# Mutations in a nanobody against ribonuclease VapC

Our target is the bacterial ribonuclease VapC: MRVLLDTSVIVPALRGQQTLWERLQDVESAYLCVPVLAELLTGALRASNPPEAIAAVRQFASRFPPVLPCDEQTAALYAEIESHLRQQGTPIPVNDLWIAAVARQHHLLLATRDAHYERIPQLQVEVW

Our starting nanobody, numbered sequentially along the chain: QVQLVESGGGLVQAGGSLRLSCAASGRTYSVPAMGWFRQAPGKERESVAAINLFSGKTHYADSVKGRFTISRDNSKNTVYLQMNSLKPEDTAVYYCAAGSSPDVSSYKERAYWGQGTQVTVSS

The two are predicted to dock like this:
């Protein structure tokens, strides 16, 4: 399976938990996206030693294929997902909408600790 | 799947220096730490040094502290072992290893191994 990694599965791994690394042994390929990288860098800026934390995030990201951007196609998928969830009365945070849109755009399974992504149509989700 | 290829072994006089390289390929994002092990003829494989690829934290066997330095270049997916002040007892086949554990102080849990590179230190 080809996966997009959500912030919620990455942060524990950077703090020394082994679950992500064990799960990655069984995937075909893994990807990061710009909204996830933004969340990781934002967290690093709030750390007790921000330059060290930023370096760790960049070293982690450097091991993956090029970080997937948001583009016009992503925006169209974002709008579709947001409209669907608003009509259902089940909104999710804006950054999560961008992450879900990237996953749908590239036909990636979203690996996350947040089950709220399971409401999104045409998105495969695994809770890790 | 991660593949590891060592290089840089050879013959060197006691007191000399040698630099080993370990190039990783494949799904390298799945391994948070890499290390070096060695095995002399008739002896058990023993740990030498390990490095966490994200934090840069290192660990060394007591027998090599102050003489050996492990380092990384993540842009090349490569880990190095700089070996200085070499002694005849450093003679061994040196193996690069990687696994799923981020803990550098415990490097028994290595799923991937290179083929090894011979280091021979003559008196």
């Amino acid at each position: 399976m080809r996966v997009l990694l959500d912030t919620s599965v990455i942060v524990p791994a950077l703090r020394g938990q082994q679950t992500l690394w064990e799960r990655l042994q069984d995937v075909e390929s893994a990807y990061l996206c710009v909204p996830v990288l933004a969340e990781l860098l934002t967290g690093a800026l709030r750390a007790s030693n921000p330059p060290e934390a930023i370096a760790a995030v960049r070293q982690f990201a450097s091991r993956f294929p090029p970080v997937l951007p948001c583009d016009e196609q992503t925006a169209a998928l974002y709008a579709e997902i947001e409209s669907h969830l608003r009509q259902q009365g089940t909104p999710i945070p804006v950054n999560d909408l961008w992450i879900a849109a990237v996953a749908r755009q590239h036909h990636l399974l979203l690996a996350t600790r947040d089950a709220h992504y399971e409401r999104i149509p045409q998105l495969q989700v695994e809770v890790w | 799947q991660v593949q590891l290829v060592e290089s840089g072994g050879g013959l060197v006089q006691a007191g000399g220096s040698l630099r080993l390289s370990c190039a990783a390929s494949g799904r390298t994002y799945s391994v948070p730490a890499m290390g070096w092990f060695r095995q002399a003829p008739g002896k058990e494989r023993e740990s030498v040094a390990a490095i966490n690829l994200f934090s840069g934290k290192t660990h060394y066997a007591d027998s090599v502290k102050g003489r050996f330095t492990i380092s990384r270049d993540n842009s090349k997916n490569t880990v190095y072992l700089q070996m200085n002040s070499l002694k005849p007892e450093d003679t061994a086949v040196y193996y690069c290893a990687a696994g799923s554990s981020p803990d550098v102080s415990s490097y028994k849990e290595r799923a991937y191994w290179g083929q090894g590179t011979q280091v021979t230190v003559s008196s």

Every structure and binding outcome we discuss is a computed prediction, not a measurement.

## P102→H/Y112→A

What P102→H/Y112→A produces is much weaker predicted binding than the starting sequence, our first template. In the template's CDR3, P102 rests against the target's G16 and W21, and Y112 hydrogen-bonds to the target's Q25. Histidine gives up proline's rigid ring and alanine cannot make that bond, so either could matter. The variant has no reliable modelled placement, and we keep the template.

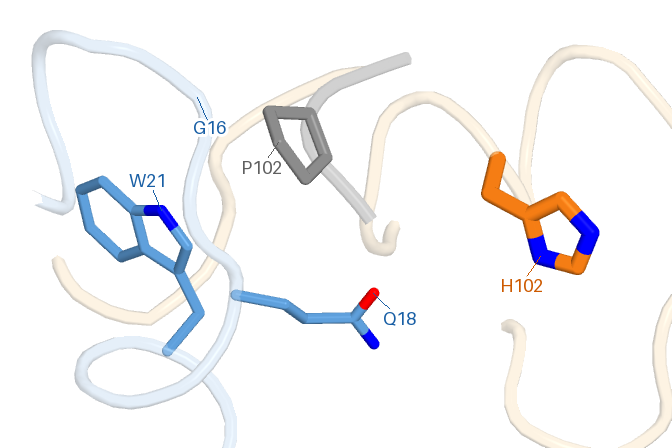
P102→H laid onto the template's pose near target G16, Q18 and W21, with the old side chain gray, the new one orange and target residues blue. In every panel, a dashed line is a polar contact in that particular model; only those that persist from model to model count as bonds in the text.

## Y29→W/F54→I

The sequence containing Y29→W/F54→I is predicted to bind far more tightly. In CDR1, tyrosine 29 lies against the target's L24, A30, R63 and F64. Tryptophan trades A30 for V27, E28 and S29 on the target, so its larger ring plausibly covers this patch better. In CDR2, isoleucine 54 keeps the target's W21, F60 and R63 and exchanges Q59 for A56. The binder's R27 also gains backbone partners in target L24 and E28. We cannot divide the credit, and both mutations enter the template.

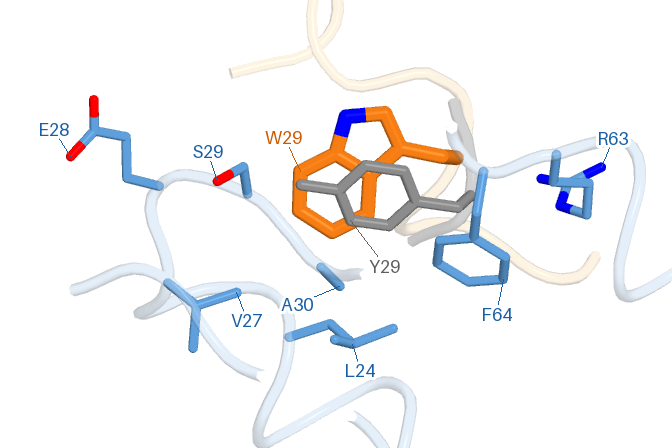
Y29→W with target L24, V27, E28, S29, A30, R63 and F64.

## W29→F/P102→M

The W29→F/P102→M change is predicted to hurt binding badly. Phenylalanine covers much the same patch as tryptophan, touching the target's A30 instead of E28. Methionine finds no lasting partner, whereas P102 in this template touches the target's Q18. The binder's R27 loses its newly gained hydrogen bonds, and its S30 loses one to target Q25. The smaller ring or the more flexible loop could be responsible, and we keep neither.

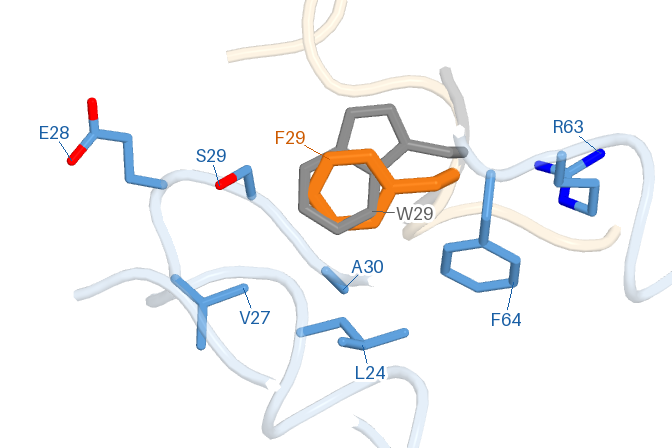
W29→F with target L24, V27, E28, S29, A30, R63 and F64.

## S30→L/P102→A

The S30→L/P102→A variant is a worse predicted binder than the template. In CDR1, S30 hydrogen-bonds through its backbone to the target's Q25, while leucine only leans on the target's L24. Alanine 102 touches target G16 instead of Q18, and the binder's R27 loses its bond to target L24. Extra bulk at 30 may shift CDR1, though the missing proline could also contribute. The template stands.

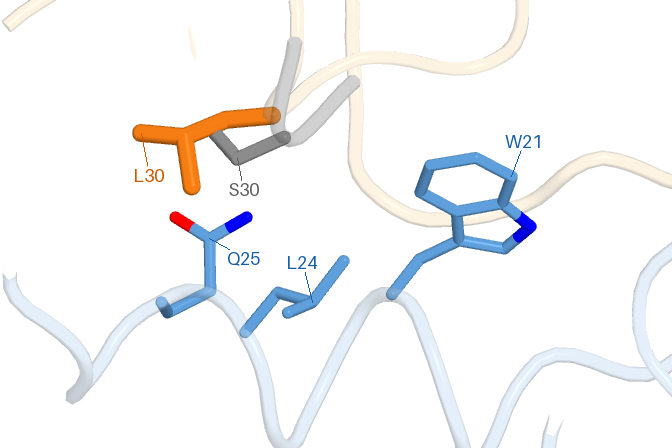
S30→L with target W21, L24 and Q25.

## S30→L/P102→R

Taken as a pair, S30→L/P102→R appears in the predictions to disfavor binding strongly. Leucine touches the target's L24 and Q25, again without serine's backbone bond. Arginine makes no stable contact, and the nearby binder residue S100 comes away from the target's W21 and E22. Since the previous design has the same leucine, we can infer that a long, charged side chain suits 102 less well than alanine does. Neither mutation is kept.

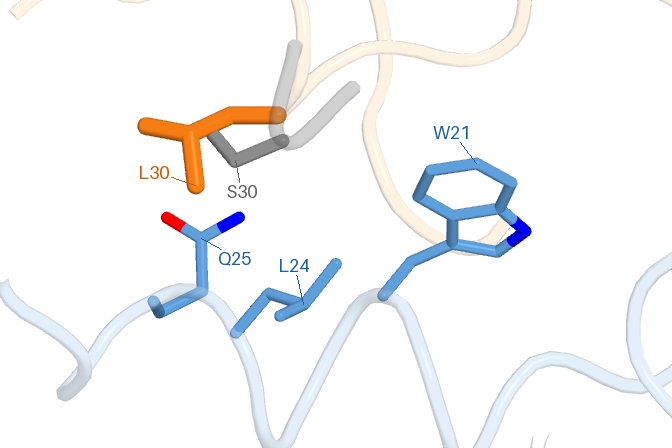
S30→L, from the design with P102→R, beside target W21, L24 and Q25.

## R27→K/S101→D

What R27→K/S101→D produces is tighter predicted binding. In CDR1, arginine 27 hydrogen-bonds to the backbone of target L24, V27 and E28; lysine reaches L24, Q25 and V27. Its compact ammonium group may fit well among the carbonyls where this helix ends. In CDR3, aspartate 101 touches the target's Q18, as serine does. On either side of it, S100 gains a hydrogen bond to target Q18 and P102 gains contact with target W21. Either mutation could explain the gain, and both join the template.

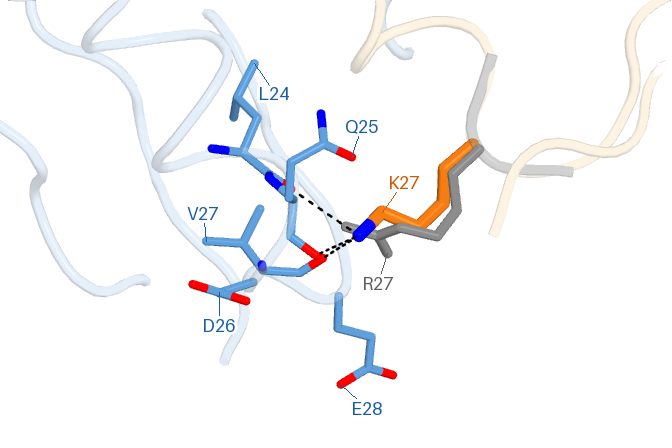
R27→K with target L24, Q25, D26, V27 and E28.

## I54→F/S100→N

The sequence containing I54→F/S100→N is expected to bind much more loosely. Here I54 sits against the target's W21 and A56, while phenylalanine leaves A56 and touches W21, Q59, F60 and R63. Asparagine keeps serine's bond to target Q18 but loses target E22. The binder's framework residues N74 and N77 gain bonds to target R63, yet its K27 and V31 lose theirs to target L24 and R63, respectively. Perhaps added bulk tilts the binder at CDR1's expense. We stay with the template.

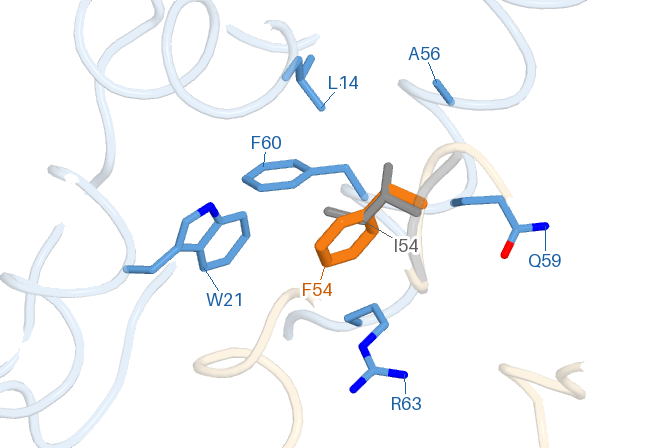
I54→F with target L14, W21, A56, Q59, F60 and R63.

## K27→V

The K27→V change hurts predicted binding. Valine is short and has no side-chain donor, so lysine's bonds to the target backbone give way to a faint brush against L24 and Q25. The binder's W29 also loses the target's V27, E28 and S29. This lone mutation suggests that lysine both grips the target and helps seat the tryptophan, and K27 stays.

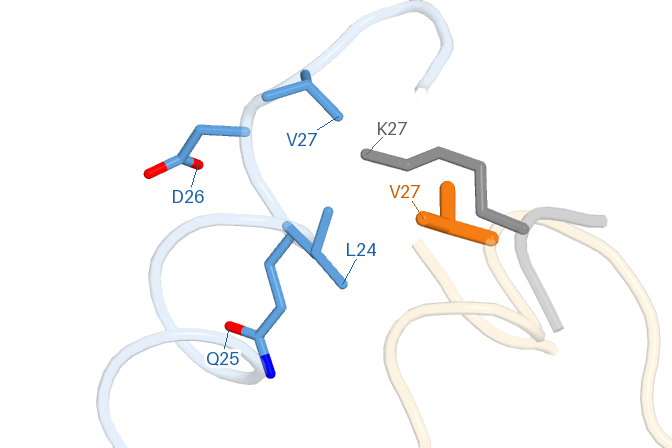
K27→V with target L24, Q25, D26 and V27.

## S100→T

The S100→T variant is a better predicted binder than the template. Serine hydrogen-bonds to the target's Q18 and lies against its W21 and E22. Threonine preserves all of this and reaches target Q25 too. Nearby, the binder's P102 picks up target Q17 and its Y112 settles against target Q25. The extra methyl group probably fills a small space while leaving the hydroxyl available. T100 goes into the template.

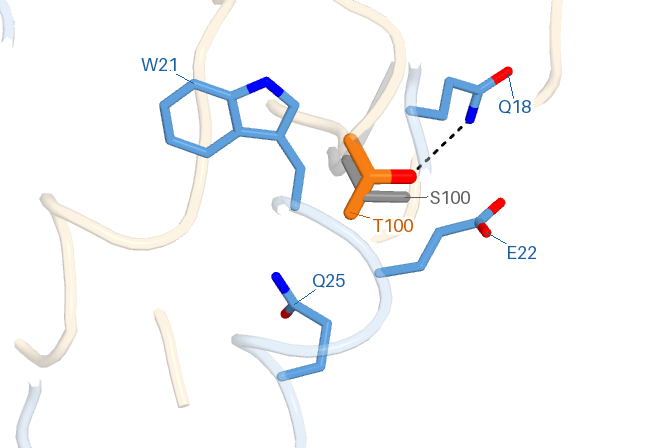
S100→T with target Q18, W21, E22 and Q25.

## L53→Y/Y112→R

Taken together, L53→Y/Y112→R appears to disfavor binding in the model. In CDR2, tyrosine 53 rests on the target's R63 just as leucine does. Arginine 112 keeps neither tyrosine's hydrogen bond nor its packing with target Q25, and the binder's N74 loses target Q59. Losing Q25 is the more obvious suspect, but the mutations are not tested separately. The template is unchanged.

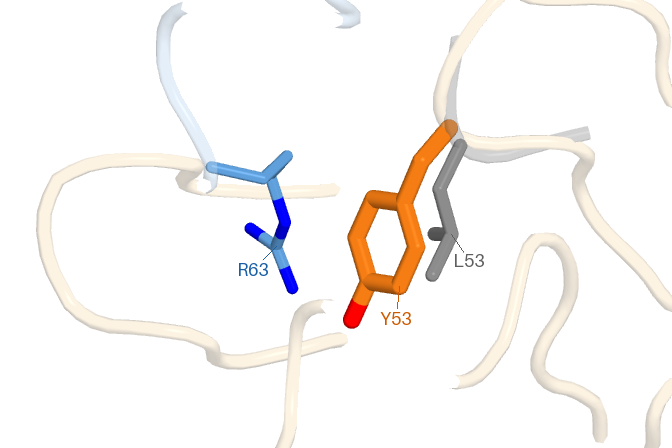
L53→Y with target R63.

## S30→F/Y112→F

What S30→F/Y112→F produces is weaker predicted binding. Phenylalanine 30 touches the target's L24 and Q25 but loses serine's backbone bond. Phenylalanine 112 lacks tyrosine's hydroxyl and only grazes Q25. The binder's W29 gains a backbone bond to target R63 while leaving target V27, E28 and S29. Nonpolar rings seem a poor exchange for hydrogen bonds to this glutamine, and we carry neither forward.

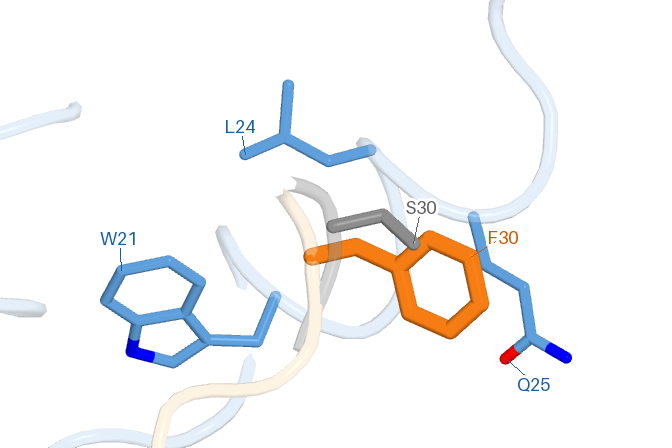
S30→F with target W21, L24 and Q25.

## S30→N

The sequence containing S30→N is predicted to bind far more loosely. Asparagine keeps serine's contacts with target L24 and Q25, and even adds a hydrogen bond to L24's backbone. However, the binder's W29 loses target V27 and E28 while gaining a bond to R63, and its T100 loses target E22. The contacts don't fully explain so large a drop, but as with leucine and phenylalanine, a bigger residue may displace its neighbors. Serine stays.

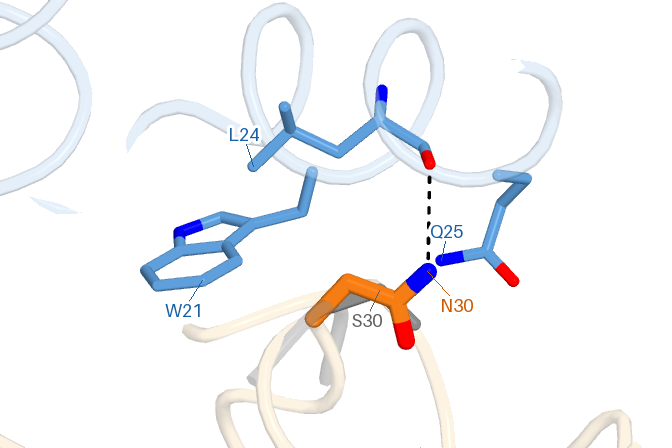
S30→N with target W21, L24 and Q25.

## D101→Y

The D101→Y change is expected to hurt binding. Both side chains touch the target's Q18, so the ring brings no new partner. Meanwhile, the binder's T100 loses target E22 and its P102 loses target Q17. A small polar residue may let this stretch of CDR3 sit closer, and we retain D101.

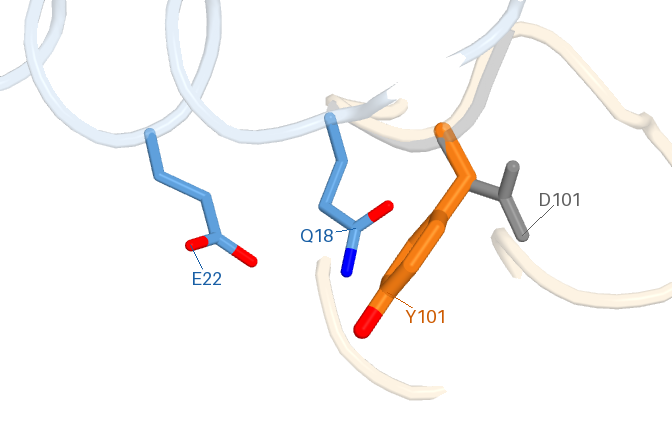
D101→Y with target Q18 and E22.

## P32→R

The P32→R variant is a far worse predicted binder than the template. P32, in CDR1, rests on the target's W21, and a proline ring is a natural partner for an aromatic face. With arginine, no dependable complex emerges, so we have no new contacts to read. A long, charged side chain probably fits poorly here or disturbs the loop. We keep the proline.

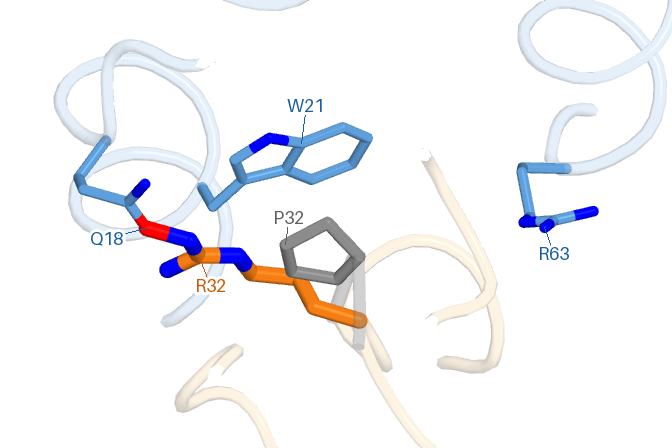
P32→R with target Q18, W21 and R63.

## P32→E/L53→T

Taken as a pair, P32→E/L53→T appears to disfavor predicted binding strongly. Glutamate replaces the proline on target W21, and threonine shortens the side chain that lies on target R63. Again, the binder has no trustworthy placement. With both charges faring badly at 32, losing proline is a plausible common cause, although T53 may contribute. Neither mutation is adopted.

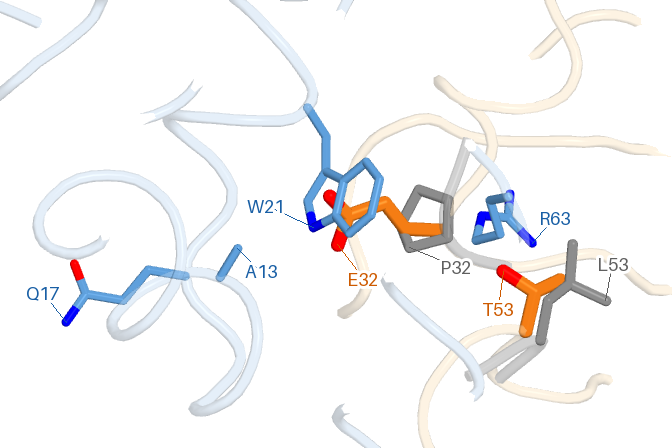
P32→E/L53→T laid onto the template's pose near target A13, Q17, W21 and R63.

## What VapC wants from a binder

The best design carries R27→K/Y29→W/F54→I/S100→T/S101→D. It has a confidently modelled interface and is predicted to bind far better than the start.

Its sequence is: QVQLVESGGGLVQAGGSLRLSCAASGKTWSVPAMGWFRQAPGKERESVAAINLISGKTHYADSVKGRFTISRDNSKNTVYLQMNSLKPEDTAVYYCAAGTDPDVSSYKERAYWGQGTQVTVSS

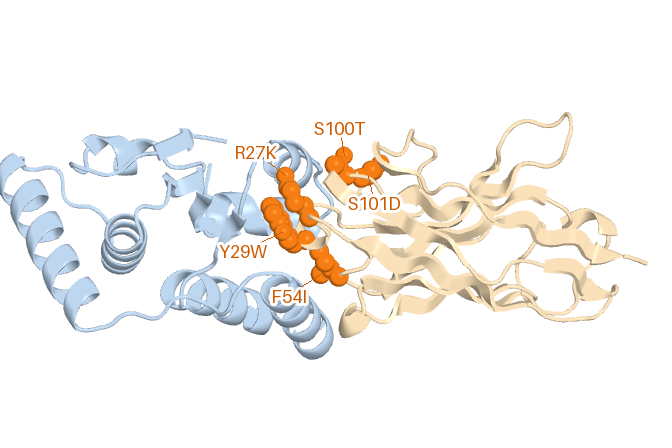
The final complex, with the target pale blue, the binder pale orange and the side chains that differ from the start as orange spheres.

In CDR1, the predictions favor a long hydrogen-bond donor at 27, with lysine reaching the backbone of target L24, Q25 and V27. They favor a broad aromatic ring at 29, with tryptophan spanning the target's L24, V27 to A30, R63 and F64. Position 30 does best as a small serine, while the backbones of binder T28 and V31 hold target R63.

Around the target's W21, they favor compact side chains: proline at 32 and 102, isoleucine at 54 and threonine at 100, which also bonds to target Q18. Aspartate is preferred to tyrosine at 101, and tyrosine at 112 supplies a hydroxyl for target Q25. The support for W29, I54, P102 and Y112 comes only from paired mutations, so it is less direct.

The predictions argue against enlarging 30, putting charge at 32, replacing P102, or removing the donors at 27 and 112. They also caution against a new contact that comes at the cost of its neighbors' contacts.